Student: The target is a tRNA-binding domain-containing protein from Bacteria candidate phyla, possibly just one domain of it.

Target: MIKQAISHTDFEKLDLRVGRVVDCQAPEWSDKLLEFTVDFGDEFGKKTVLAGVKKYFQPDFFQGRLFVFIVNLAERKMGQGVSQGMMLMVDEAEKPIPLEITEPAAEGSVIR

Starting minibinder: STLEEKVKEYMEKFEIAENIEVKPENLELVEKLIEILTSKKLVKFLRELQKEDKEAFEYVYGKYRDAMNRLYRLHRKVKKKIKELKKQ

Folding the sequences together gives this model.
Amino acid sequence: MIKQAISHTDFEKLDLRVGRVVDCQAPEWSDKLLEFTVDFGDEFGKKTVLAGVKKYFQPDFFQGRLFVFIVNLAERKMGQGVSQGMMLMVDEAEKPIPLEITEPAAEGSVIR
Amino acid sequence: STLEEKVKEYMEKFEIAENIEVKPENLELVEKLIEILTSKKLVKFLRELQKEDKEAFEYVYGKYRDAMNRLYRLHRKVKKKIKELKKQ
């Protein structure tokens, strides 16, 4: 079912950015999570993001690549880690599909 | 042209990235290359190349993505090695 309509002003409350994964690790304390260190450029800096995608991806897959993130979610404790945002993905039952930026873009570029 | 000169310069940096060994003394080189290859100057160059010569862009950008993947993997490994040596 399609979600309820929102205004353009409501959509503008989301801070969506290009981020570069500068490190991706599979933490020993979790069977499900990958932990990303993501660079959003000089102004916003580096943030930690966790996602339940460990069984689908080797960490090296993400290294140095650019993806779409929401960066203004409230911090969320996830196991022993804290997530400071979310990598946007296609929600497929078989395997989530990250939204990769495949043309040149700077870290921290605004997505609208 | 200056675009061809820039292609040559950046392709040389990708080759350097391929040959860096995992050693503590290489941390500065890895970090310098990352700084250069994530700069707005480089992004502007890649966009110019894409506009002017799509075929060259496809080749250069492929090499760029491989270099970035390798540099960030090197960065992790070199920092780990430094940390291990400091535990002694």

Tutor: Every structure and effect here is a model's prediction, untested by experiment.

Student: The binder's Thr38 packs against target Arg20, its Gln50 hydrogen-bonds to target Glu103, and its Tyr72 rests on target Arg20, Val22 and Gly64. Does T38Y+Q50K+Y72M loosen the binder's hold?

Tutor: Yes, the predicted hold is greatly reduced. No reliable pose emerges, and three simultaneous mutations leave the cause open. The starting design remains the baseline.

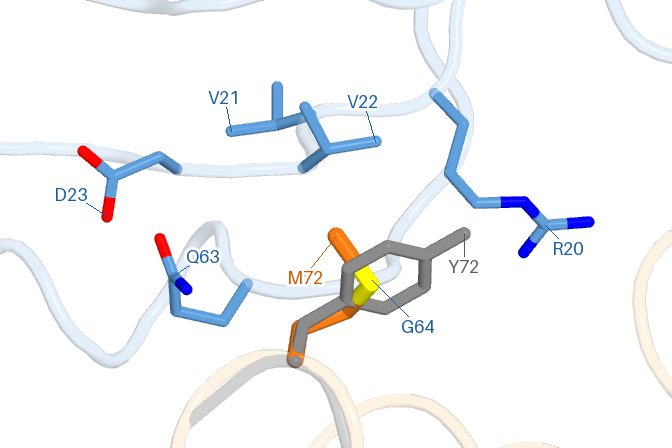
Y72M overlaid on the baseline pose near target Arg20, Val22 and Gly64, with the old side chain gray, the new orange and target residues blue. The close-ups each come from a single predicted structure, whose polar contacts are dashed; the text goes by what most predictions agree on, which may be fewer bonds.

Student: Binder Leu46 touches target Pro104, while binder Tyr61 lies along target Thr102 to Pro104, hydrogen-bonding to Glu103's backbone. Does L46E+Y61W+Y72L impair binding?

Tutor: Yes, predicted binding is severely impaired, with no trustworthy pose. Placing a charge against proline may be costly, but both tyrosines change too.

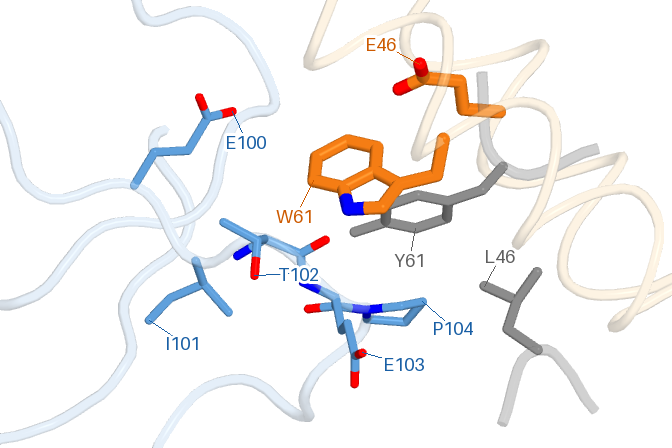
Y61W and L46E beside target Glu100 to Pro104.

Student: Binder Arg47 also packs against target Pro104. What's the verdict on T38I+R47Y+Y61W?

Tutor: Unfavorable: weaker predicted binding and an uncertain pose. Tryptophan lacks Tyr61's hydroxyl, which might matter, though this candidate cannot establish that.

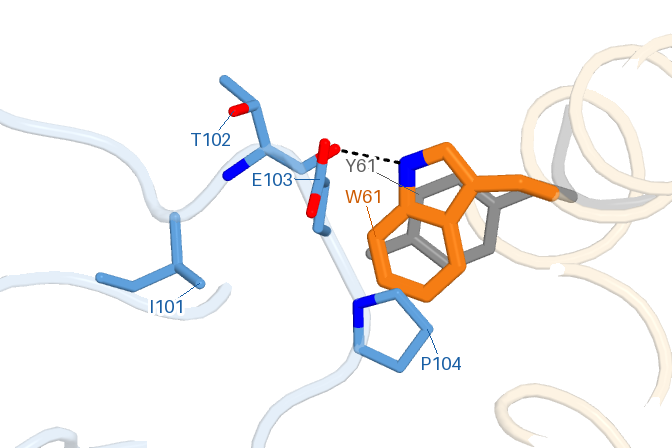
Y61W beside target Ile101 to Pro104.

Student: Binder Tyr64 hydrogen-bonds to target Arg20. Is R47Y+Y61M+Y64I a gain or a loss?

Tutor: A large predicted loss, again without a dependable pose. Two hydrogen-bonding rings disappear together, so neither can be singled out.

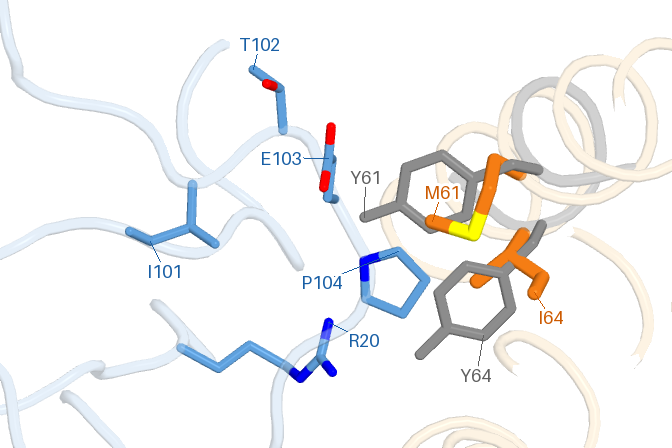
Y61M and Y64I overlaid on the baseline pose near target Arg20 and Ile101 to Pro104.

Student: Binder Arg73 packs against target Asp60 and Gln63, forming a salt bridge with the aspartate. Does R73W weaken the hold?

Tutor: Yes, the modelled hold is weaker and the pose unresolved. A bulky, rigid ring may fit poorly against these polar residues.

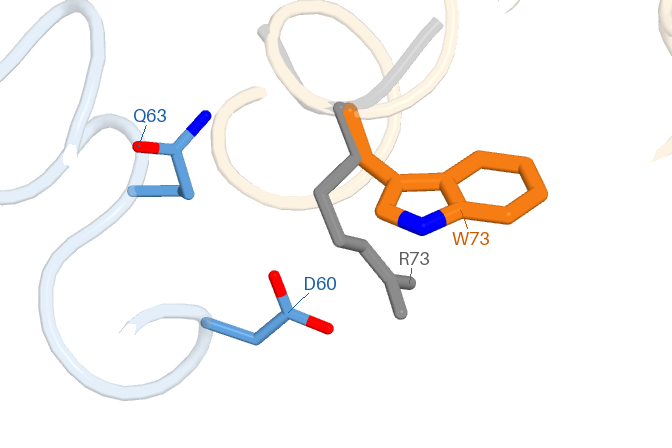
R73W beside target Asp60 and Gln63.

Student: Binder Val43 touches target Pro104 and Ala105. Does V43L impair binding?

Tutor: No, it improves predicted binding and joins the baseline. Leucine reaches target Ala106 too, and covering more of this nonpolar loop probably helps. The gain comes despite binder Tyr64 losing its hydrogen bond to target Arg20, and binder Arg76 its salt bridge to target Asp60.

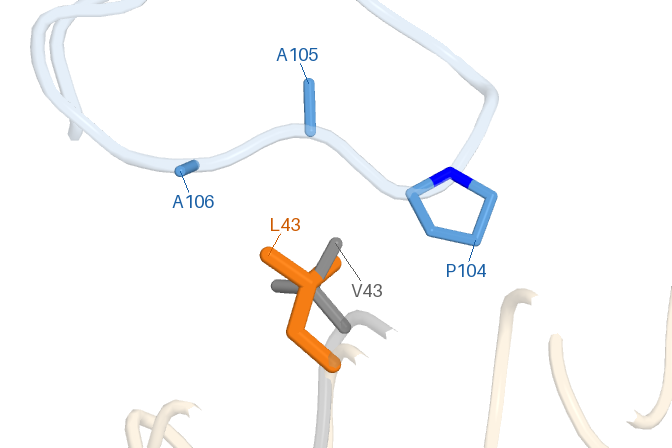
V43L beside target Pro104, Ala105 and Ala106.

Student: Binder Glu18 has no steady contact, Leu46 meets target Pro104, and Gln50 bonds to target Glu103. What's the verdict on E18M+L46F+Q50R?

Tutor: Unfavorable: binding is predicted to weaken. Met18 stays uninvolved, Phe46 keeps the proline contact, and Arg50 forms a salt bridge with Glu103. However, binder Tyr61 loses its backbone hydrogen bond and binder Met68 leaves target Arg20. Perhaps the larger side chains shift the fit.

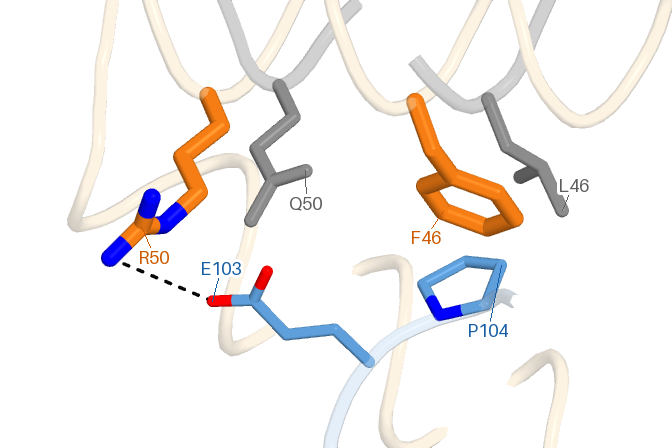
Q50R and L46F beside target Glu103 and Pro104.

Student: Binder Asn69 hydrogen-bonds to the backbone of target Asp60 and Gln63. Is N69H a gain or a loss?

Tutor: A predicted gain, carried into the baseline. Histidine keeps the Gln63 bond and packs against target Phe61, while binder Arg76 regains its salt bridge. A compact polar ring seems able to offer both packing and hydrogen bonding.

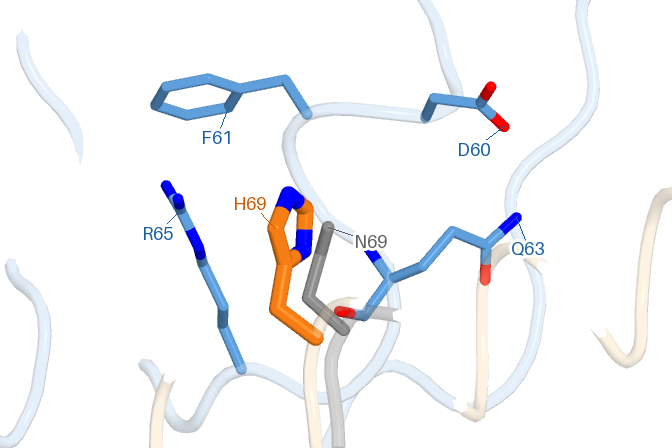
N69H beside target Asp60, Phe61 and Gln63.

Student: Binder Leu43 and Tyr61 contact the target's Pro104 loop, and binder Met68 rests against target Arg20. Does L43W+Y61T+M68K reduce the hold?

Tutor: Yes, sharply in the prediction, which finds no convincing pose. Crowding at 43, lost packing at 61 and a positive charge near Arg20 are all plausible causes.

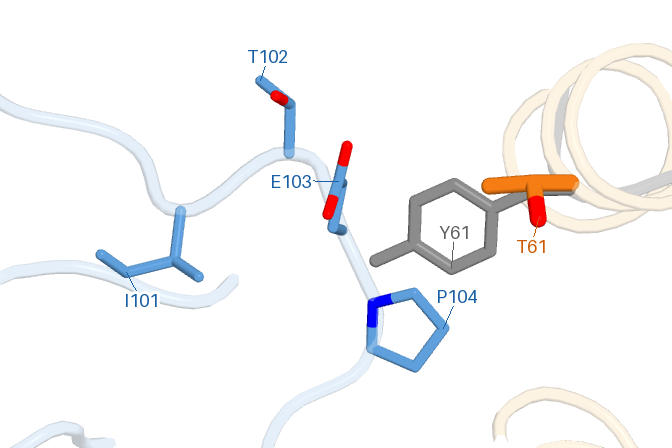
Y61T beside target Ile101 to Pro104.

Student: Binder His69 engages target Phe61 and Gln63. Does H69Y impair binding?

Tutor: Yes, predicted binding is badly impaired. Tyrosine only grazes target Asp60 and Gln63, losing the Phe61 packing and the hydrogen bond. It is probably too long for a spot that accommodates asparagine and histidine.

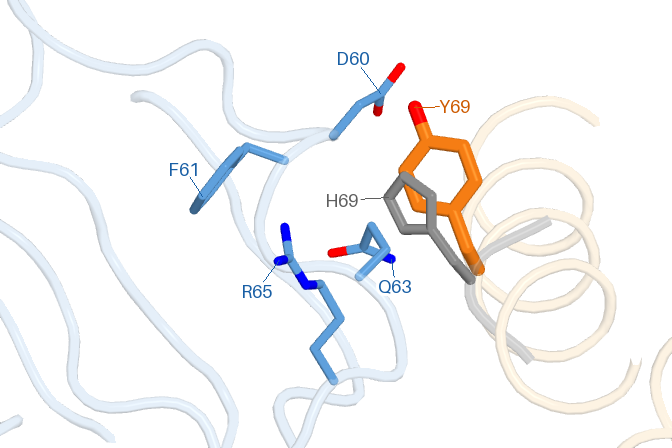
H69Y beside target Asp60, Phe61 and Gln63.

Student: What's the verdict on M68R, replacing the methionine against target Arg20?

Tutor: Very unfavorable: much weaker predicted binding, with no settled pose. Methionine can lie along arginine without charge repulsion, whereas another arginine probably repels it. The earlier lysine candidate fits that reading.

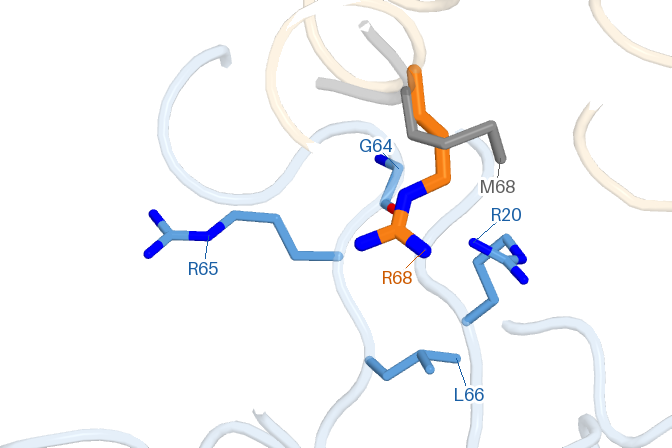
M68R beside target Arg20, Gly64 and Arg65.

Student: Binder Leu43 covers target Pro104 to Ala106, Phe57 packs against that proline, and Tyr64 now just brushes target Arg20. Is L43I+F57M+Y64R a gain or a loss?

Tutor: A large computed loss. Met57 contacts target Glu103 and Pro104, but Ile43 hardly reaches the loop and Arg64 finds no lasting partner. Binder Glu58 also approaches the like-charged Glu103, and binder Arg65 loses a salt bridge to target Glu100. Any of these could contribute.

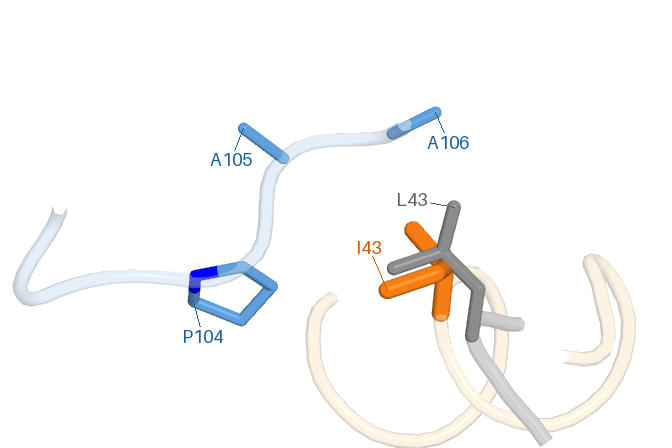
L43I beside target Pro104, Ala105 and Ala106.

Student: Binder Arg76 bonds to target Cys24's backbone and pairs with target Asp60. Does L43I+F57L+R76M, which also revisits those two loop contacts, loosen the hold?

Tutor: Yes, the predicted hold is reduced despite new hydrogen bonds elsewhere. Leu57 keeps the proline contact, but Met76 swaps both polar interactions for packing against target Gln63. Ile43 again only skims the loop, suggesting that branching near the backbone gives less useful reach than leucine has.

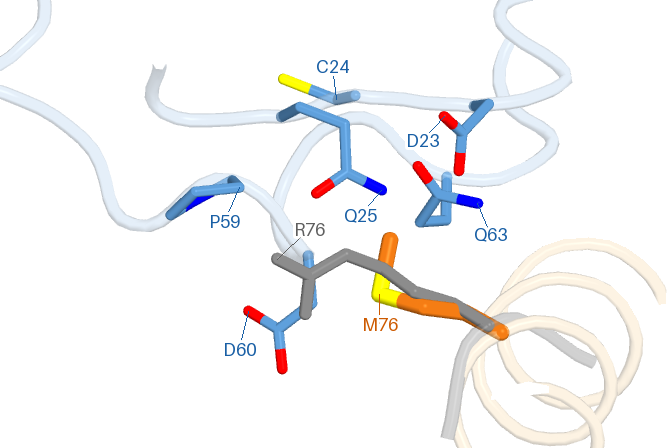
R76M beside target Cys24, Asp60 and Gln63.

Student: Binder Arg47 now only grazes the target's Pro104 loop, Gln50 bonds to target Glu103, and Tyr72 covers target Arg20, Val22, Gln63 and Gly64. Does R47E+Q50L+Y72W impair binding?

Tutor: Yes, severely, according to the model. Glu47 has no steady contact and Leu50 cannot keep the hydrogen bond. Trp72 gains a backbone bond to Gln63 but leaves Arg20. The loss may be shared among them.

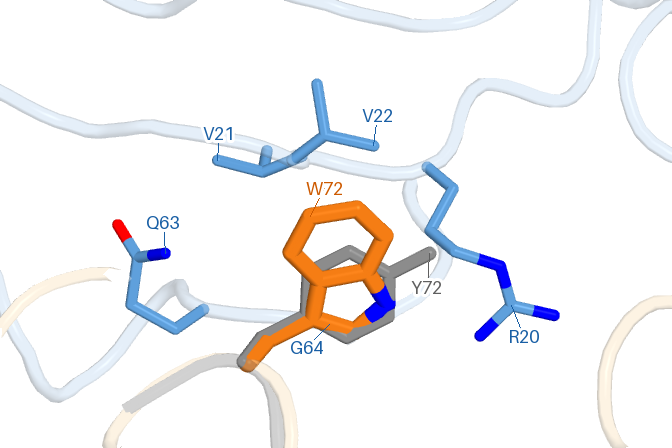
Y72W beside target Arg20, Val22, Gln63 and Gly64.

Student: At those same positions, what's the verdict on R47Y+Q50R+Y72F?

Tutor: Favorable: stronger predicted binding, and all three enter the baseline. Tyr47 packs against target Pro104, Arg50 forms a salt bridge with target Glu103, and Phe72 retains all four of tyrosine's contacts, so the hydroxyl looks dispensable. Binder Lys40 also pairs with target Asp42. No single mutation earns the credit, and both R47Y and Q50R appeared earlier in weaker combinations.

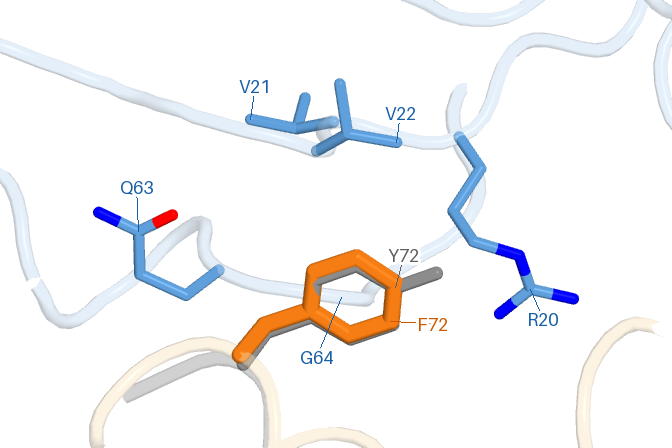
Y72F beside target Arg20, Val22, Gln63 and Gly64.

Student: Binder Arg76 still engages target Cys24 and Asp60. Is R76Q a gain or a loss?

Tutor: Seemingly neither: predicted binding is about the same, so the baseline keeps arginine. Glutamine preserves the Cys24 backbone bond and adds hydrogen bonds to target Asp23 and Gln63, while binder Arg73 takes over the Asp60 salt bridge. These probably offset the missing charge.

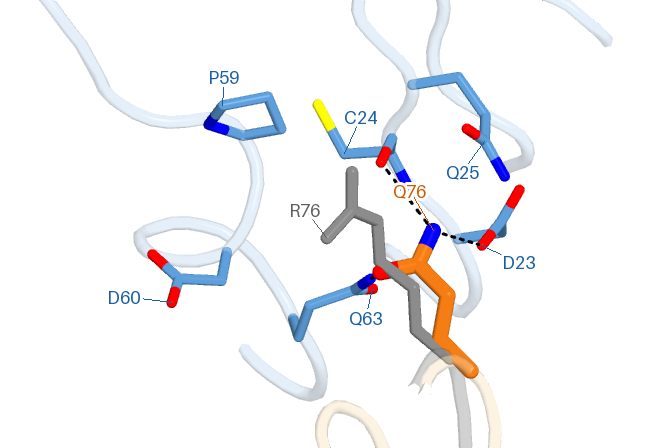
R76Q beside target Asp23, Cys24, Asp60 and Gln63.

Student: Binder Leu43 covers the target's Pro104 loop, Phe72 its Val22 patch, and Arg73 its Asp60 and Gln63. Does L43F+F72V+R73M reduce the hold?

Tutor: Yes, the predicted hold drops steeply and no credible pose remains. Valine may be too small to replace the ring, though the other mutations cloud that inference.

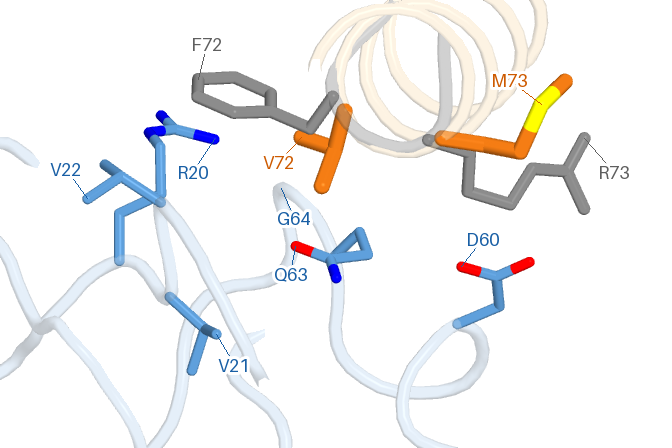
F72V and R73M overlaid on the baseline pose near target Arg20, Val22, Asp60 and Gln63.

Student: Binder Leu46, Tyr47 and Phe57 all press against target Pro104. Does L46M+Y47L+F57A impair binding?

Tutor: Yes, predicted binding suffers. Met46 maintains contact, but Leu47 scarcely reaches the proline and Ala57 loses it. Binder Arg65 also leaves target Glu100 and Thr102. Aromatic rings pack well against proline, so removing two plausibly outweighs the hydrogen bonds gained elsewhere.

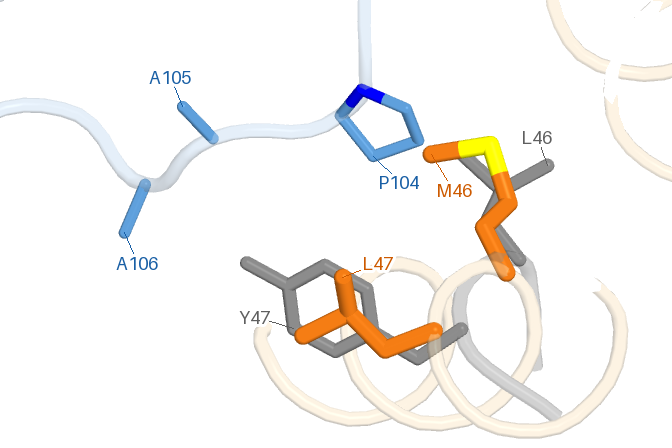
Y47L and L46M beside target Pro104, Ala105 and Ala106.

Student: Binder Arg73 packs against target Asp60 and Gln63, while His75 and Val78 have no steady target contacts. What's the verdict on R73V+H75Q+V78I?

Tutor: Favorable: stronger predicted binding, so all three are kept. Val73 preserves the packing, Gln75 brushes target Val22, and Ile78 stays uninvolved. Binder Phe72 gains a backbone hydrogen bond to Gln63, and binder Arg76 now packs against target Pro59 and Gln63. A smaller residue at 73 may let its neighbors settle closer, but its contribution isn't isolated.

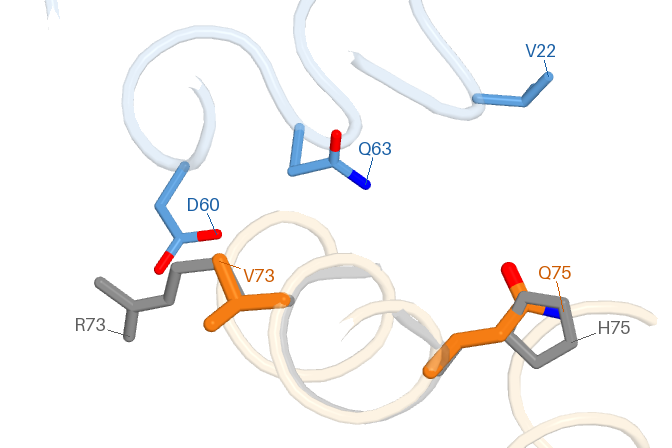
R73V and H75Q beside target Val22, Asp60 and Gln63.

Student: Which design is best overall?

Tutor: That last one, carrying V43L+R47Y+Q50R+N69H+Y72F+R73V+H75Q+V78I. It has a confidently modelled interface and is predicted to bind far better than the start.

Final minibinder: STLEEKVKEYMEKFEIAENIEVKPENLELVEKLIEILTSKKLLKFLYELRKEDKEAFEYVYGKYRDAMHRLFVLQRKIKKKIKELKKQ

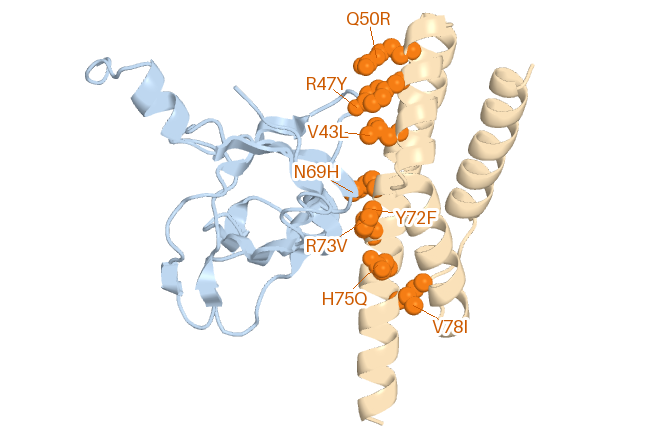
The whole final complex, with the target pale blue, the binder pale orange and side chains differing from the start as orange spheres.

Student: What does this target want from a binder?

Tutor: The predictions favor covering two areas. Around target Pro104, they favor nonpolar and aromatic packing from binder Leu43, Leu46, Tyr47, Phe57 and Tyr61, with the last also bonding to the target's backbone. Every candidate replacing Tyr61 fared worse, though always with other mutations. Nearby, binder Arg50 and Arg65 complement target Glu103 and Glu100.

Across target Arg20, Val22 and Asp60 to Gly64, they favor uncharged methionine at binder position 68, histidine at 69, a phenyl ring at 72, possibly a small side chain at 73, and a hydrogen-bond donor, arginine or glutamine, at 76.

They argue most directly against arginine at 68, tyrosine at 69 and tryptophan at 73. On the less certain evidence of combined mutations, they also disfavor isoleucine or aromatics at 43, removing the ring at 72, and shrinking the side chains around target Pro104.